# A nanobody against a Methylophilus DUF4304 protein

The target is a DUF4304 domain-containing protein from an unclassified Methylophilus, possibly just one domain of it: MREYSTIRDAIKSLGATVAEEHLQPEFFGGSAYCVFNANQGSQFRLVWDGKEGYGFLQSATSPEQWQDIGPHLSGVANPQAPKFVELLSIAKALINGTTTV

The binder is a nanobody, which starts as: QVQLVESGGGLVQAGGSLTLSCVASGRTSSIKVMGWFRQAPGKEREFVAAIDWRDGSTNYADSVKGRFTISRDDAKNTVYLQMNSLKPEETAVYYCAADRRIVFLSLDSTDDYWGQGTQVTVSS

Structure prediction before any mutation:
């Protein structure tokens, strides 16, 4: 769960507001997700797969529909790691409503 | 779309056994986790057991460990809950749940699939 909290807090520091957060620290090694508000009422979320030990983003494509975006981030010791930087860049684009092209 | 249909509920005496089944249909090939929750009258729905669909590993609520066993039959897209040594306080509606995208089942998640429930009544 430390890796999840590190990534979640980094996304919050980009200016994202949390819409909902769900933690199951004992479920298959500790799983969680956090839904963030993005531009113009859209949403994205951070998912932590505690069993496989990685985090990733999902965007809401419709009500109750989530699509994976960006890299899978494991072994989060350094927020300067290329995949961590990429994940935060995607999150920032979603928050501001800009494309990442 | 995934549809979940529970069966096997009924009346059983305290100390007895019962097996619940949940059959998944529709777009089932990407199911990551299946499991069971229950809701007793006047109580919140609570987690019972889950199984990782890929490797068969299991997770149980502390209150049922050693008495309940979750299992699967991949060929039938079916998960089972074997309930032994049943107690009257386990009287509840039992719900099957599944998620296709993550290994996560939660009461508060709106992106999980749920069955309509099956009644289990344990008489003293």
């Amino acid at each position: 769960m430390r890796e999840y909290s590190t990534i979640r807090d980094a996304i919050k520091s980009l200016g994202a507001t949390v819409a909902e957060e769900h933690l199951q620290p004992e479920f298959f090694g500790g799983s969680a997700y956090c839904v963030f508000n993005a531009n113009q009422g859209s949403q994205f979320r951070l998912v932590w797969d505690g069993k496989e030990g990685y985090g990733f983003l999902q965007s809401a494509t419709s009500p109750e529909q989530w699509q994976d975006i960006g890299p899978h981030l494991s072994g989060v010791a350094n927020p300067q790691a290329p995949k961590f930087v990429e994940l935060l860049s995607i999150a920032k684009a979603l928050i501001n409503g800009t494309t990442t092209v | 779309q995934v549809q979940l249909v529970e069966s096997g509920g009924g009346l059983v005496q305290a100390g007895g056994s019962l097996t619940l089944s949940c059959v998944a249909s529709g777009r089932t090939s990407s199911i990551k986790v299946m499991g069971w929750f229950r809701q007793a009258p006047g109580k919140e729905r609570e987690f019972v057991a889950a199984i990782d669909w890929r490797d068969g590993s299991t997770n149980y609520a502390d209150s049922v460990k050693g008495r309940f066993t979750i299992s699967r039959d991949d060929a039938k897209n079916t998960v089972y809950l074997q309930m032994n040594s049943l107690k009257p306080e386990e009287t509840a509606v039992y719900y099957c749940a599944a998620d296709r995208r993550i290994v996560f089942l939660s009461l508060d998640s709106t992106d999980d699939y749920w069955g309509q429930g099956t009644q289990v009544t344990v008489s003293s």

Every structure and outcome here is a computer model's prediction, not a measurement. Numbering runs sequentially along each chain, without an antibody scheme.

Let's look at the site. One target loop presents Glu26, Phe27 and Phe28, another carries Lys51 and Glu52, and beside them lie strands bearing Gln24, Tyr33 and Val47. The binder's CDR2 touches both loops, its framework Phe47 rests on target Phe27, and CDR3 reaches across the strands. This is our first working design, and each new design is built on, and compared with, the working design of the moment.

## Around the two target loops

We begin with Arg54Tyr/Leu105Ala/Ser106Gly, and computed binding goes down. Binder Arg54 forms a salt bridge with target Glu52, which tyrosine cannot do, while alanine has less reach than leucine toward target Phe27. The model cannot place this variant confidently, so any explanation is an inference from the old contacts.

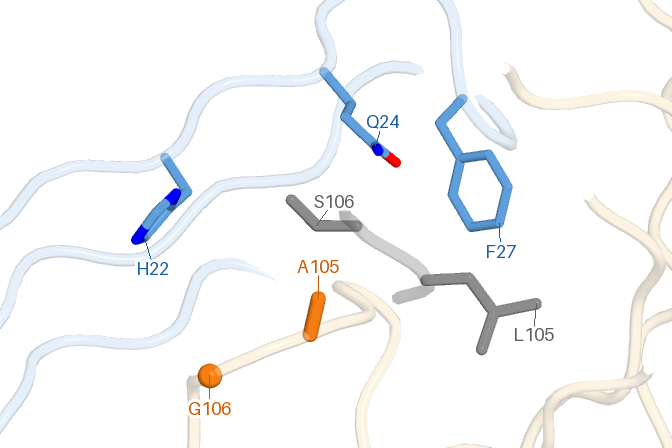
Leu105Ala/Ser106Gly, overlaid on the earlier pose near target His22, Gln24 and Phe27, with old side chains gray, new ones orange and target residues blue. Dashes in these pictures mark polar contacts in a single prediction; the text counts only contacts that most of the models share.

Val33Pro/Asn59Arg is predicted to bind worse. Binder Asn59 hydrogen-bonds to the backbone of target Glu26 and lies against Phe27 and Phe28. Arginine may be too long there, and proline could distort CDR1, though no reliable pose emerges to tell us.

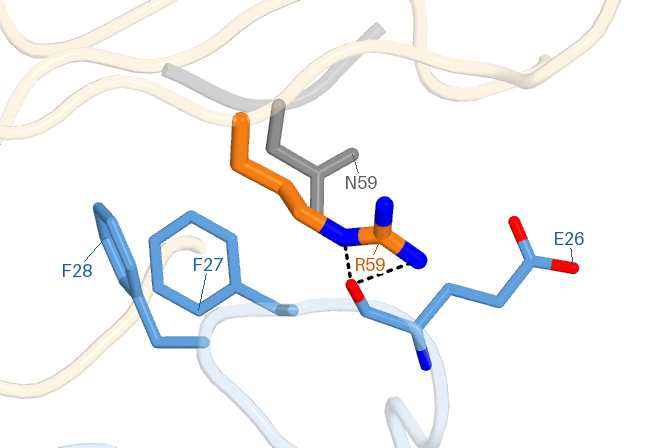
Asn59Arg beside target Glu26, Phe27 and Phe28.

With Ile51Phe/Ser57Ala, predicted affinity decreases and the placement is uncertain. Alanine lacks the hydroxyl with which binder Ser57 hydrogen-bonds to target Lys51. Binder Ile51 only grazes target Phe28, so a bulky ring there might instead disturb the nanobody's own packing.

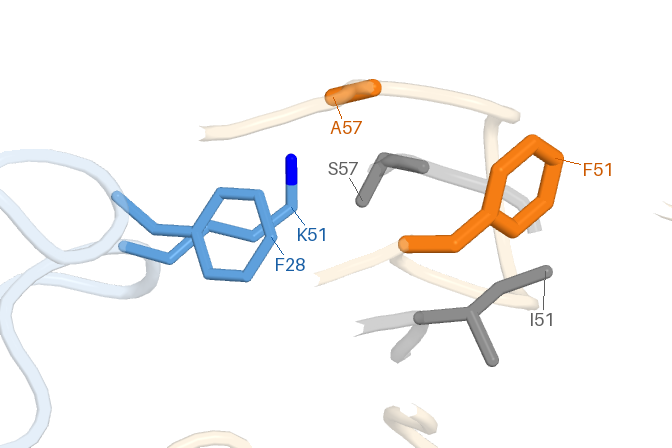
Ile51Phe/Ser57Ala with target Phe28 and Lys51.

## CDR3 along the strands

Phe104His/Leu105Thr/Asp108Tyr probably comes out behind in the prediction. Binder Phe104 lies across target Gln24, Ser31 and Tyr33, and Leu105 meets target Phe27. More polar replacements may cover this surface less well, but the new pose is unresolved.

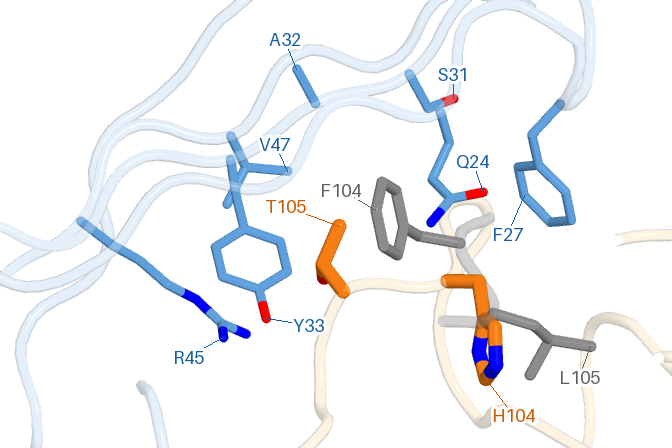
Phe104His/Leu105Thr near target Gln24, Phe27, Ser31 and Tyr33.

Ile102Val/Leu105Arg/Asp111Phe is computed to be unfavorable, with no dependable pose. Valine shortens the side chain touching target Val47, and arginine replaces a hydrophobic neighbor of target Phe27. Binder Asp111 has no lasting target contact, so its role is unclear.

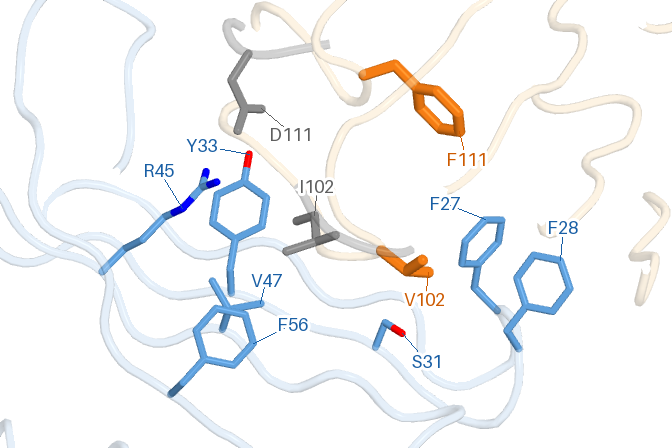
Ile102Val/Asp111Phe, overlaid on the earlier pose near target Tyr33, Arg45 and Val47.

For Arg101Tyr/Phe104Glu/Asp108Ser, computed binding falls. Binder Arg101 and Asp108 only brush the target, which makes the loss of the Phe104 ring the likeliest suspect. Glutamate would be costly to bury against uncharged strand residues, although the model settles on no arrangement.

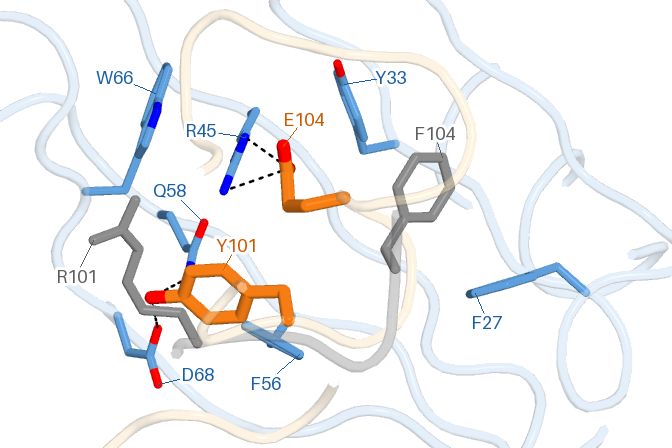
Arg101Tyr/Phe104Glu near target Phe27, Tyr33, Phe56 and Gln58.

## CDR2 and its neighbors

Asp55Phe/Asn59Thr/Arg101Lys is predicted to bind worse, and its position on the target is ill defined. Phenylalanine gives up binder Asp55's salt bridge to target Lys51, and threonine may not reach the target Glu26 backbone as asparagine does.

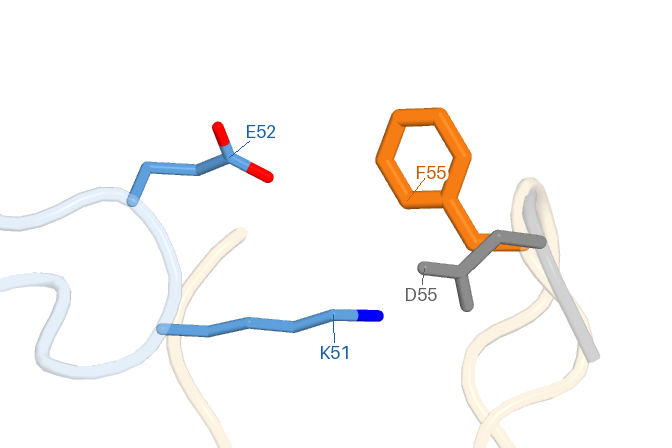
Asp55Phe, overlaid on the earlier pose beside target Lys51 and Glu52.

Next is Ala50Leu/Arg54Ser/Thr110Tyr, where predicted affinity decreases. Binder Ala50 sits directly against target Phe27 and Phe28, perhaps leaving no room for leucine. Serine also removes a positive charge facing target Glu52. With no trustworthy pose, both explanations remain open.

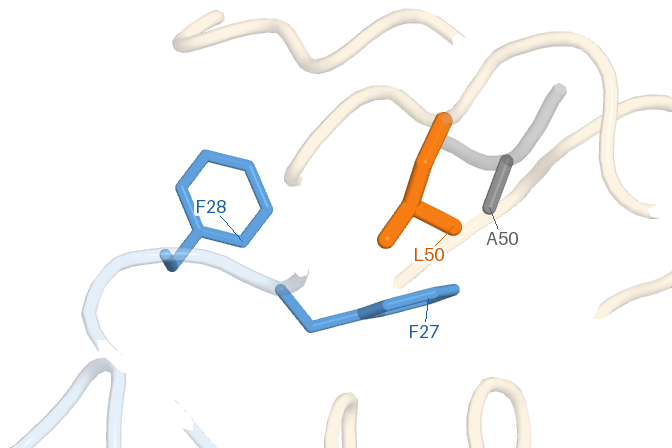
Ala50Leu against target Phe27 and Phe28.

Ala50Gly/Ser57Asn comes out behind in the prediction, without a clear pose. Glycine removes the methyl group that meets the two target rings, and asparagine may not reproduce serine's bond to target Lys51. Taken with the leucine result, this suggests alanine is a good fit at binder position 50.

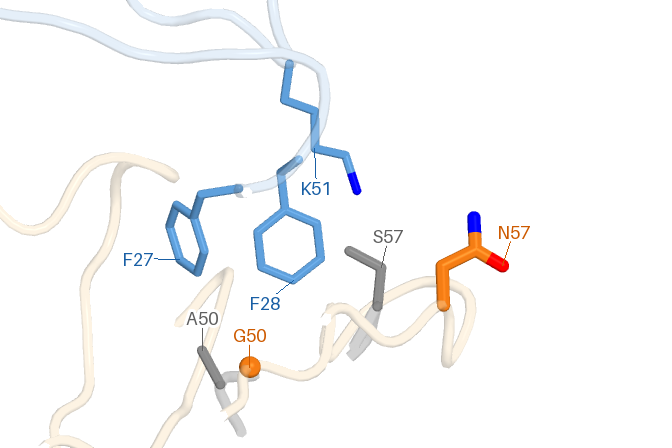
Ala50Gly/Ser57Asn with target Phe27, Phe28 and Lys51.

Ile51Trp/Ile102Met/Leu105Ile is computed to be unfavorable and cannot be placed with confidence. The CDR3 swaps keep hydrophobic side chains near target Val47 and Phe27 but alter their shape. Tryptophan adds considerable bulk within CDR2. The old contacts single out no cause.

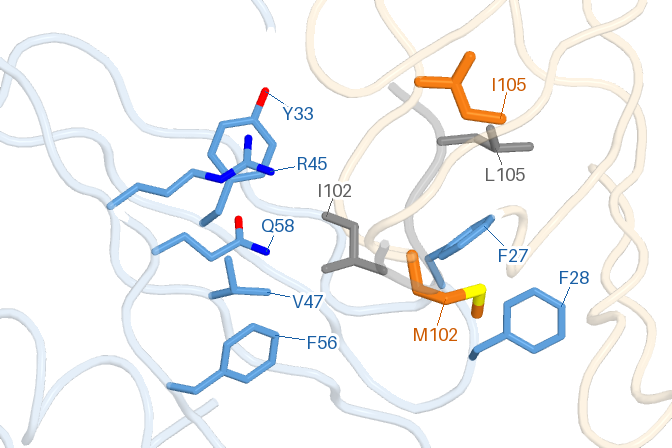
Ile102Met/Leu105Ile, overlaid on the earlier pose near target Phe27 and Val47.

With Ser57Leu/Leu105His/Thr110Asn, computed binding goes down and the pose is uncertain. Leucine cannot hydrogen-bond to target Lys51, and histidine changes the surface offered to target Phe27. Binder Thr110 has only a glancing contact with target Glu64 to lose.

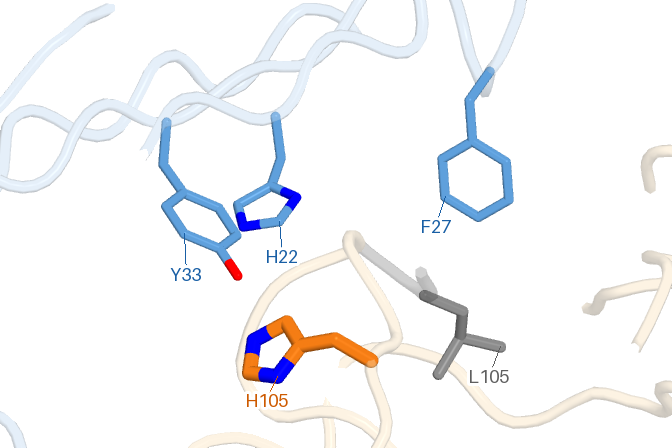
Leu105His, overlaid on the earlier pose near target His22, Phe27 and Tyr33.

## The aromatic loop and the strands beside it

Val33Trp/Asn59Ala/Ile102Lys is predicted to bind far better. Binder Trp33 presses on target Phe27, which valine only skimmed. Ala59 gives up the hydrogen bond but stays against both target rings. Lys102 trades isoleucine's contact with target Val47 for a salt bridge to target Glu52.

Elsewhere, binder Phe47 gains target Gln24 and Glu26, and binder Asp62 makes a backbone hydrogen bond with that glutamate. Aromatic packing and charge pairing may both contribute, but we cannot divide the credit. All three swaps enter the working design.

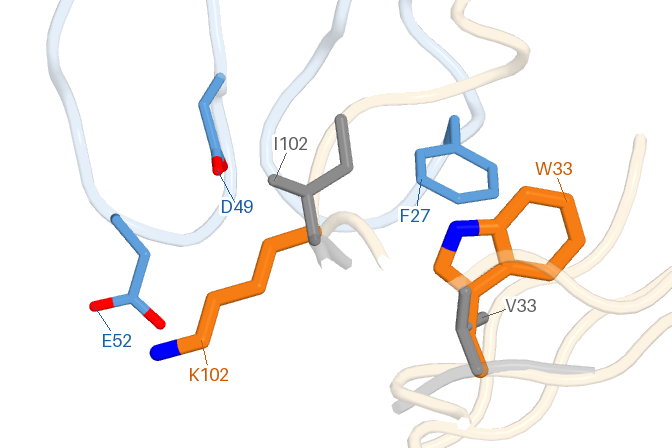
Val33Trp/Ile102Lys near target Phe27, Asp49 and Glu52, with the old binder overlaid on the new pose.

With Ala59Asn/Ser106Lys/Leu107Ser, predicted affinity decreases sharply and no firm pose remains. Asparagine may now suit the target rings less well than alanine. Lysine could also be repelled by target Arg45, which binder Ser106 lightly touches.

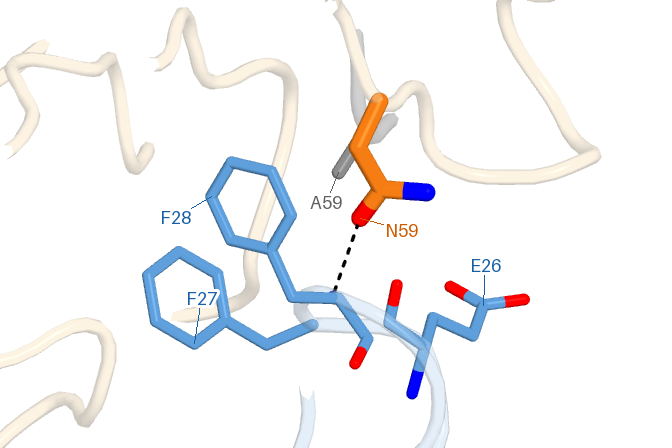
Ala59Asn beside target Glu26, Phe27 and Phe28.

Asp55Asn/Arg101Tyr/Phe104Leu comes out far behind in the prediction, with its placement unresolved. In the working design, binder Arg101 now lies on target Phe56 and pairs with target Asp68. These swaps remove that charge, the one Asp55 offers target Lys51, and the ring against target His22 and Gln24. Any of these losses could matter.

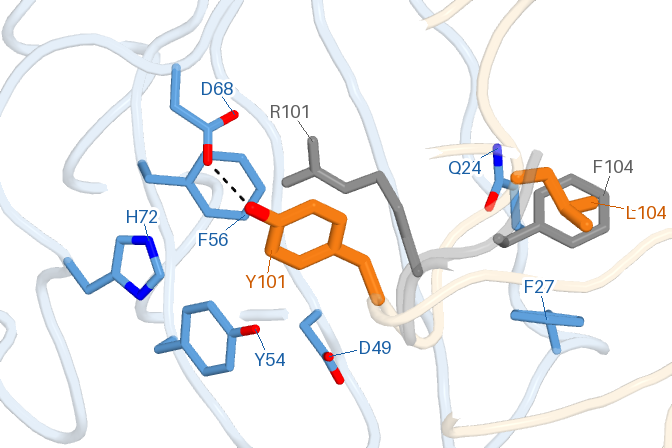
Arg101Tyr/Phe104Leu near target Gln24, Phe56 and Asp68.

Trp33Ser/Asp52Tyr/Phe104Val is computed to be strongly unfavorable. Small side chains replace the binder rings on target Phe27 and Gln24, and tyrosine forfeits Asp52's salt bridge to target Lys51. Those losses plausibly explain why the model finds no convincing fit.

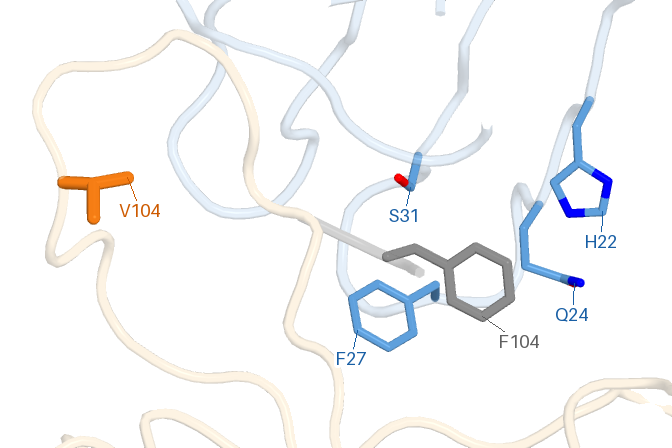
Phe104Val, overlaid on the earlier pose near target His22, Gln24 and Phe27.

Ile51Leu/Ser57Glu leaves computed binding about level. Leucine grazes target Phe28 just as isoleucine does. Binder Glu57 touches that ring and replaces serine's hydrogen bond to target Lys51 with a salt bridge. Binder Trp33 gains target Phe28 and Leu105 gains target Val47, while binder Asp52 loses its packing against the lysine. Perhaps a lysine already paired with aspartates has little use for another acid. Neither swap is kept.

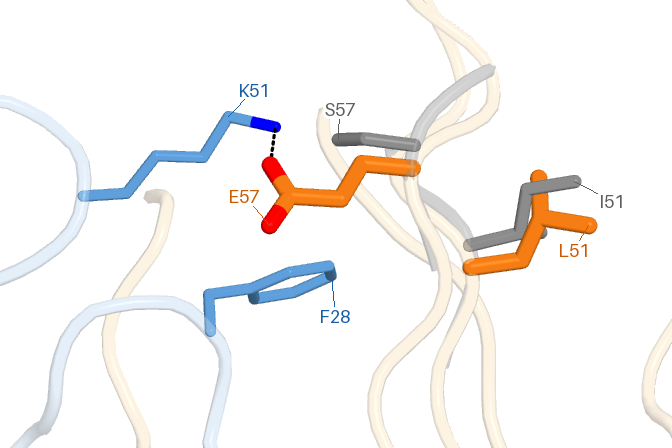
Ile51Leu/Ser57Glu with target Phe28 and Lys51.

Ala59Leu/Val103Ile/Phe104Trp is predicted to bind much worse, with no reliable pose. Each swap enlarges a binder side chain already in contact: Ala59 with the target rings, Val103 with target Val47 and Asp49, and Phe104 with target His22 and Gln24. Crowding is a reasonable guess.

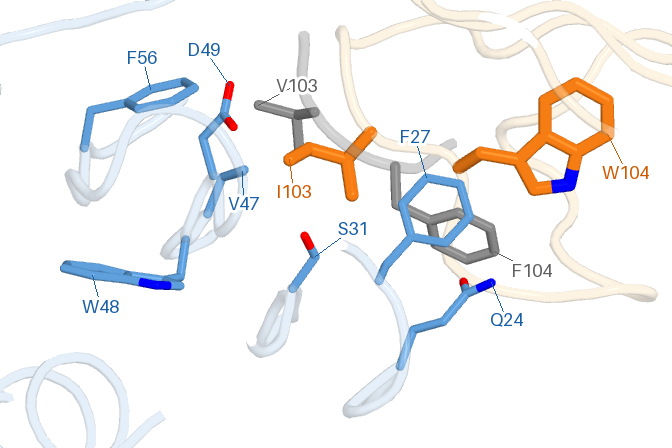
Val103Ile/Phe104Trp near target Gln24, Val47 and Asp49.

## CDR3 and the charged residues

With Lys102Tyr/Thr110Ser, computed binding goes up. Binder Tyr102 surrenders the salt bridge but spreads across target Phe28, Asp49, Lys51 and Glu52, with backbone hydrogen bonds to target Ser31 and Asp49. Binder Lys32 takes over the pairing with target Glu52, and Trp33 reaches target Phe28, although the Asp62 hydrogen bond and some packing by binder Phe47 and Asp52 disappear.

Binder Ser110, like threonine, makes only light contact, so the tyrosine's broad fit is the likelier explanation, though it is not tested alone. Both swaps join the working design.

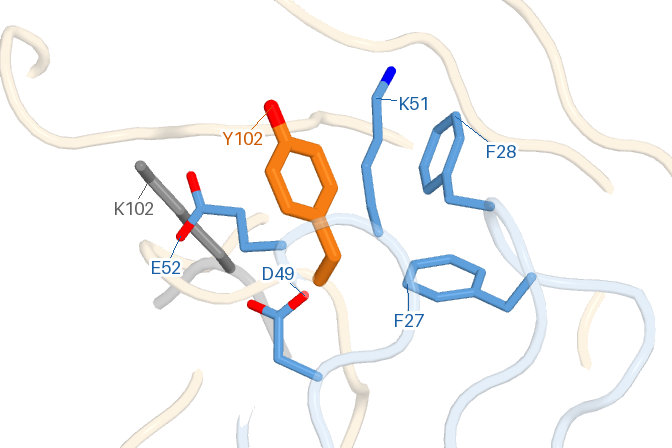
Lys102Tyr among target Phe28, Asp49, Lys51 and Glu52.

For Ala59Val/Leu105Lys/Ser109Asp, predicted affinity increases. Binder Val59 keeps alanine's contact with target Phe28. Asp109 forms a salt bridge with target Arg45, which serine only brushed, while binder Asp111 loses its own bridge to that arginine. Lys105 has no stable target contact, giving up leucine's packing on target Tyr33, Arg45 and Val47. Binder Ser57 also lets go of target Lys51, and Phe47 of target Glu26.

A better-placed acid might help, but the contacts do not fully explain the gain. Notice that Leu105 is replaceable here, so we should hesitate to blame its loss for earlier declines. These swaps are carried forward.

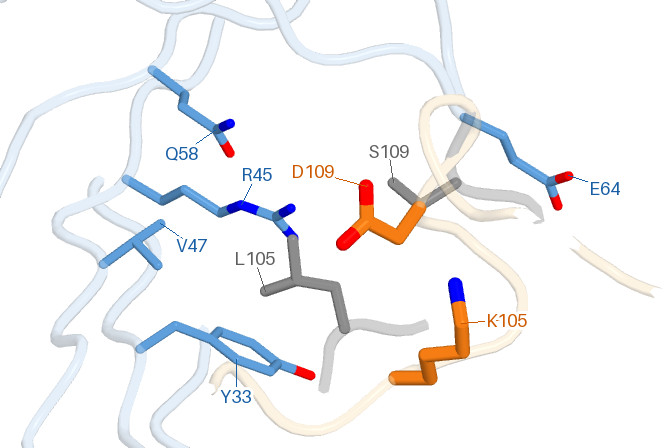
Ala59Val's companion swaps, Leu105Lys/Ser109Asp, near target Tyr33, Arg45 and Val47.

## What this target wants

The best design combines Val33Trp/Asn59Val/Ile102Tyr/Leu105Lys/Ser109Asp/Thr110Ser: QVQLVESGGGLVQAGGSLTLSCVASGRTSSIKWMGWFRQAPGKEREFVAAIDWRDGSTVYADSVKGRFTISRDDAKNTVYLQMNSLKPEETAVYYCAADRRYVFKSLDDSDDYWGQGTQVTVSS

It is predicted to bind far better than the starting nanobody, with moderate confidence in the modelled interface.

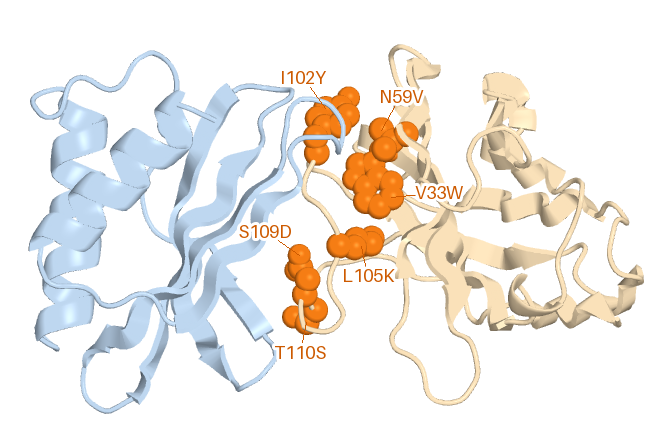
The final complex, with the target pale blue, the binder pale orange and side chains that differ from the start as orange spheres.

The predictions favor a fitted hydrophobic surface around target Phe27 and Phe28: binder Trp33 and Phe47, alanine at 50, and a compact alanine or valine at 59. In CDR3 they favor tyrosine at 102 between the target loops, Val103 on target Val47, and Phe104 on target Gln24 and Phe27. Every design that replaces Phe104 comes out behind, one of them only probably.

Around this center, they favor complementary charges. Binder Asp52 and Asp55 meet target Lys51, binder Lys32 and Arg54 meet target Glu52, binder Arg101 meets target Asp68, and binder Asp109 meets target Arg45. Binder Asp62 remains near the like-charged target Glu26, a possible liability that no design tests.

The predictions argue against removing the CDR2 charges or Arg101, putting large rings at binder position 51, using long side chains at 50 or 59, and losing a partner for target Lys51 through a hydrophobic swap at 57. Because every swap is tried alongside others, these preferences are inferences about combinations and may shift with the rest of the binder.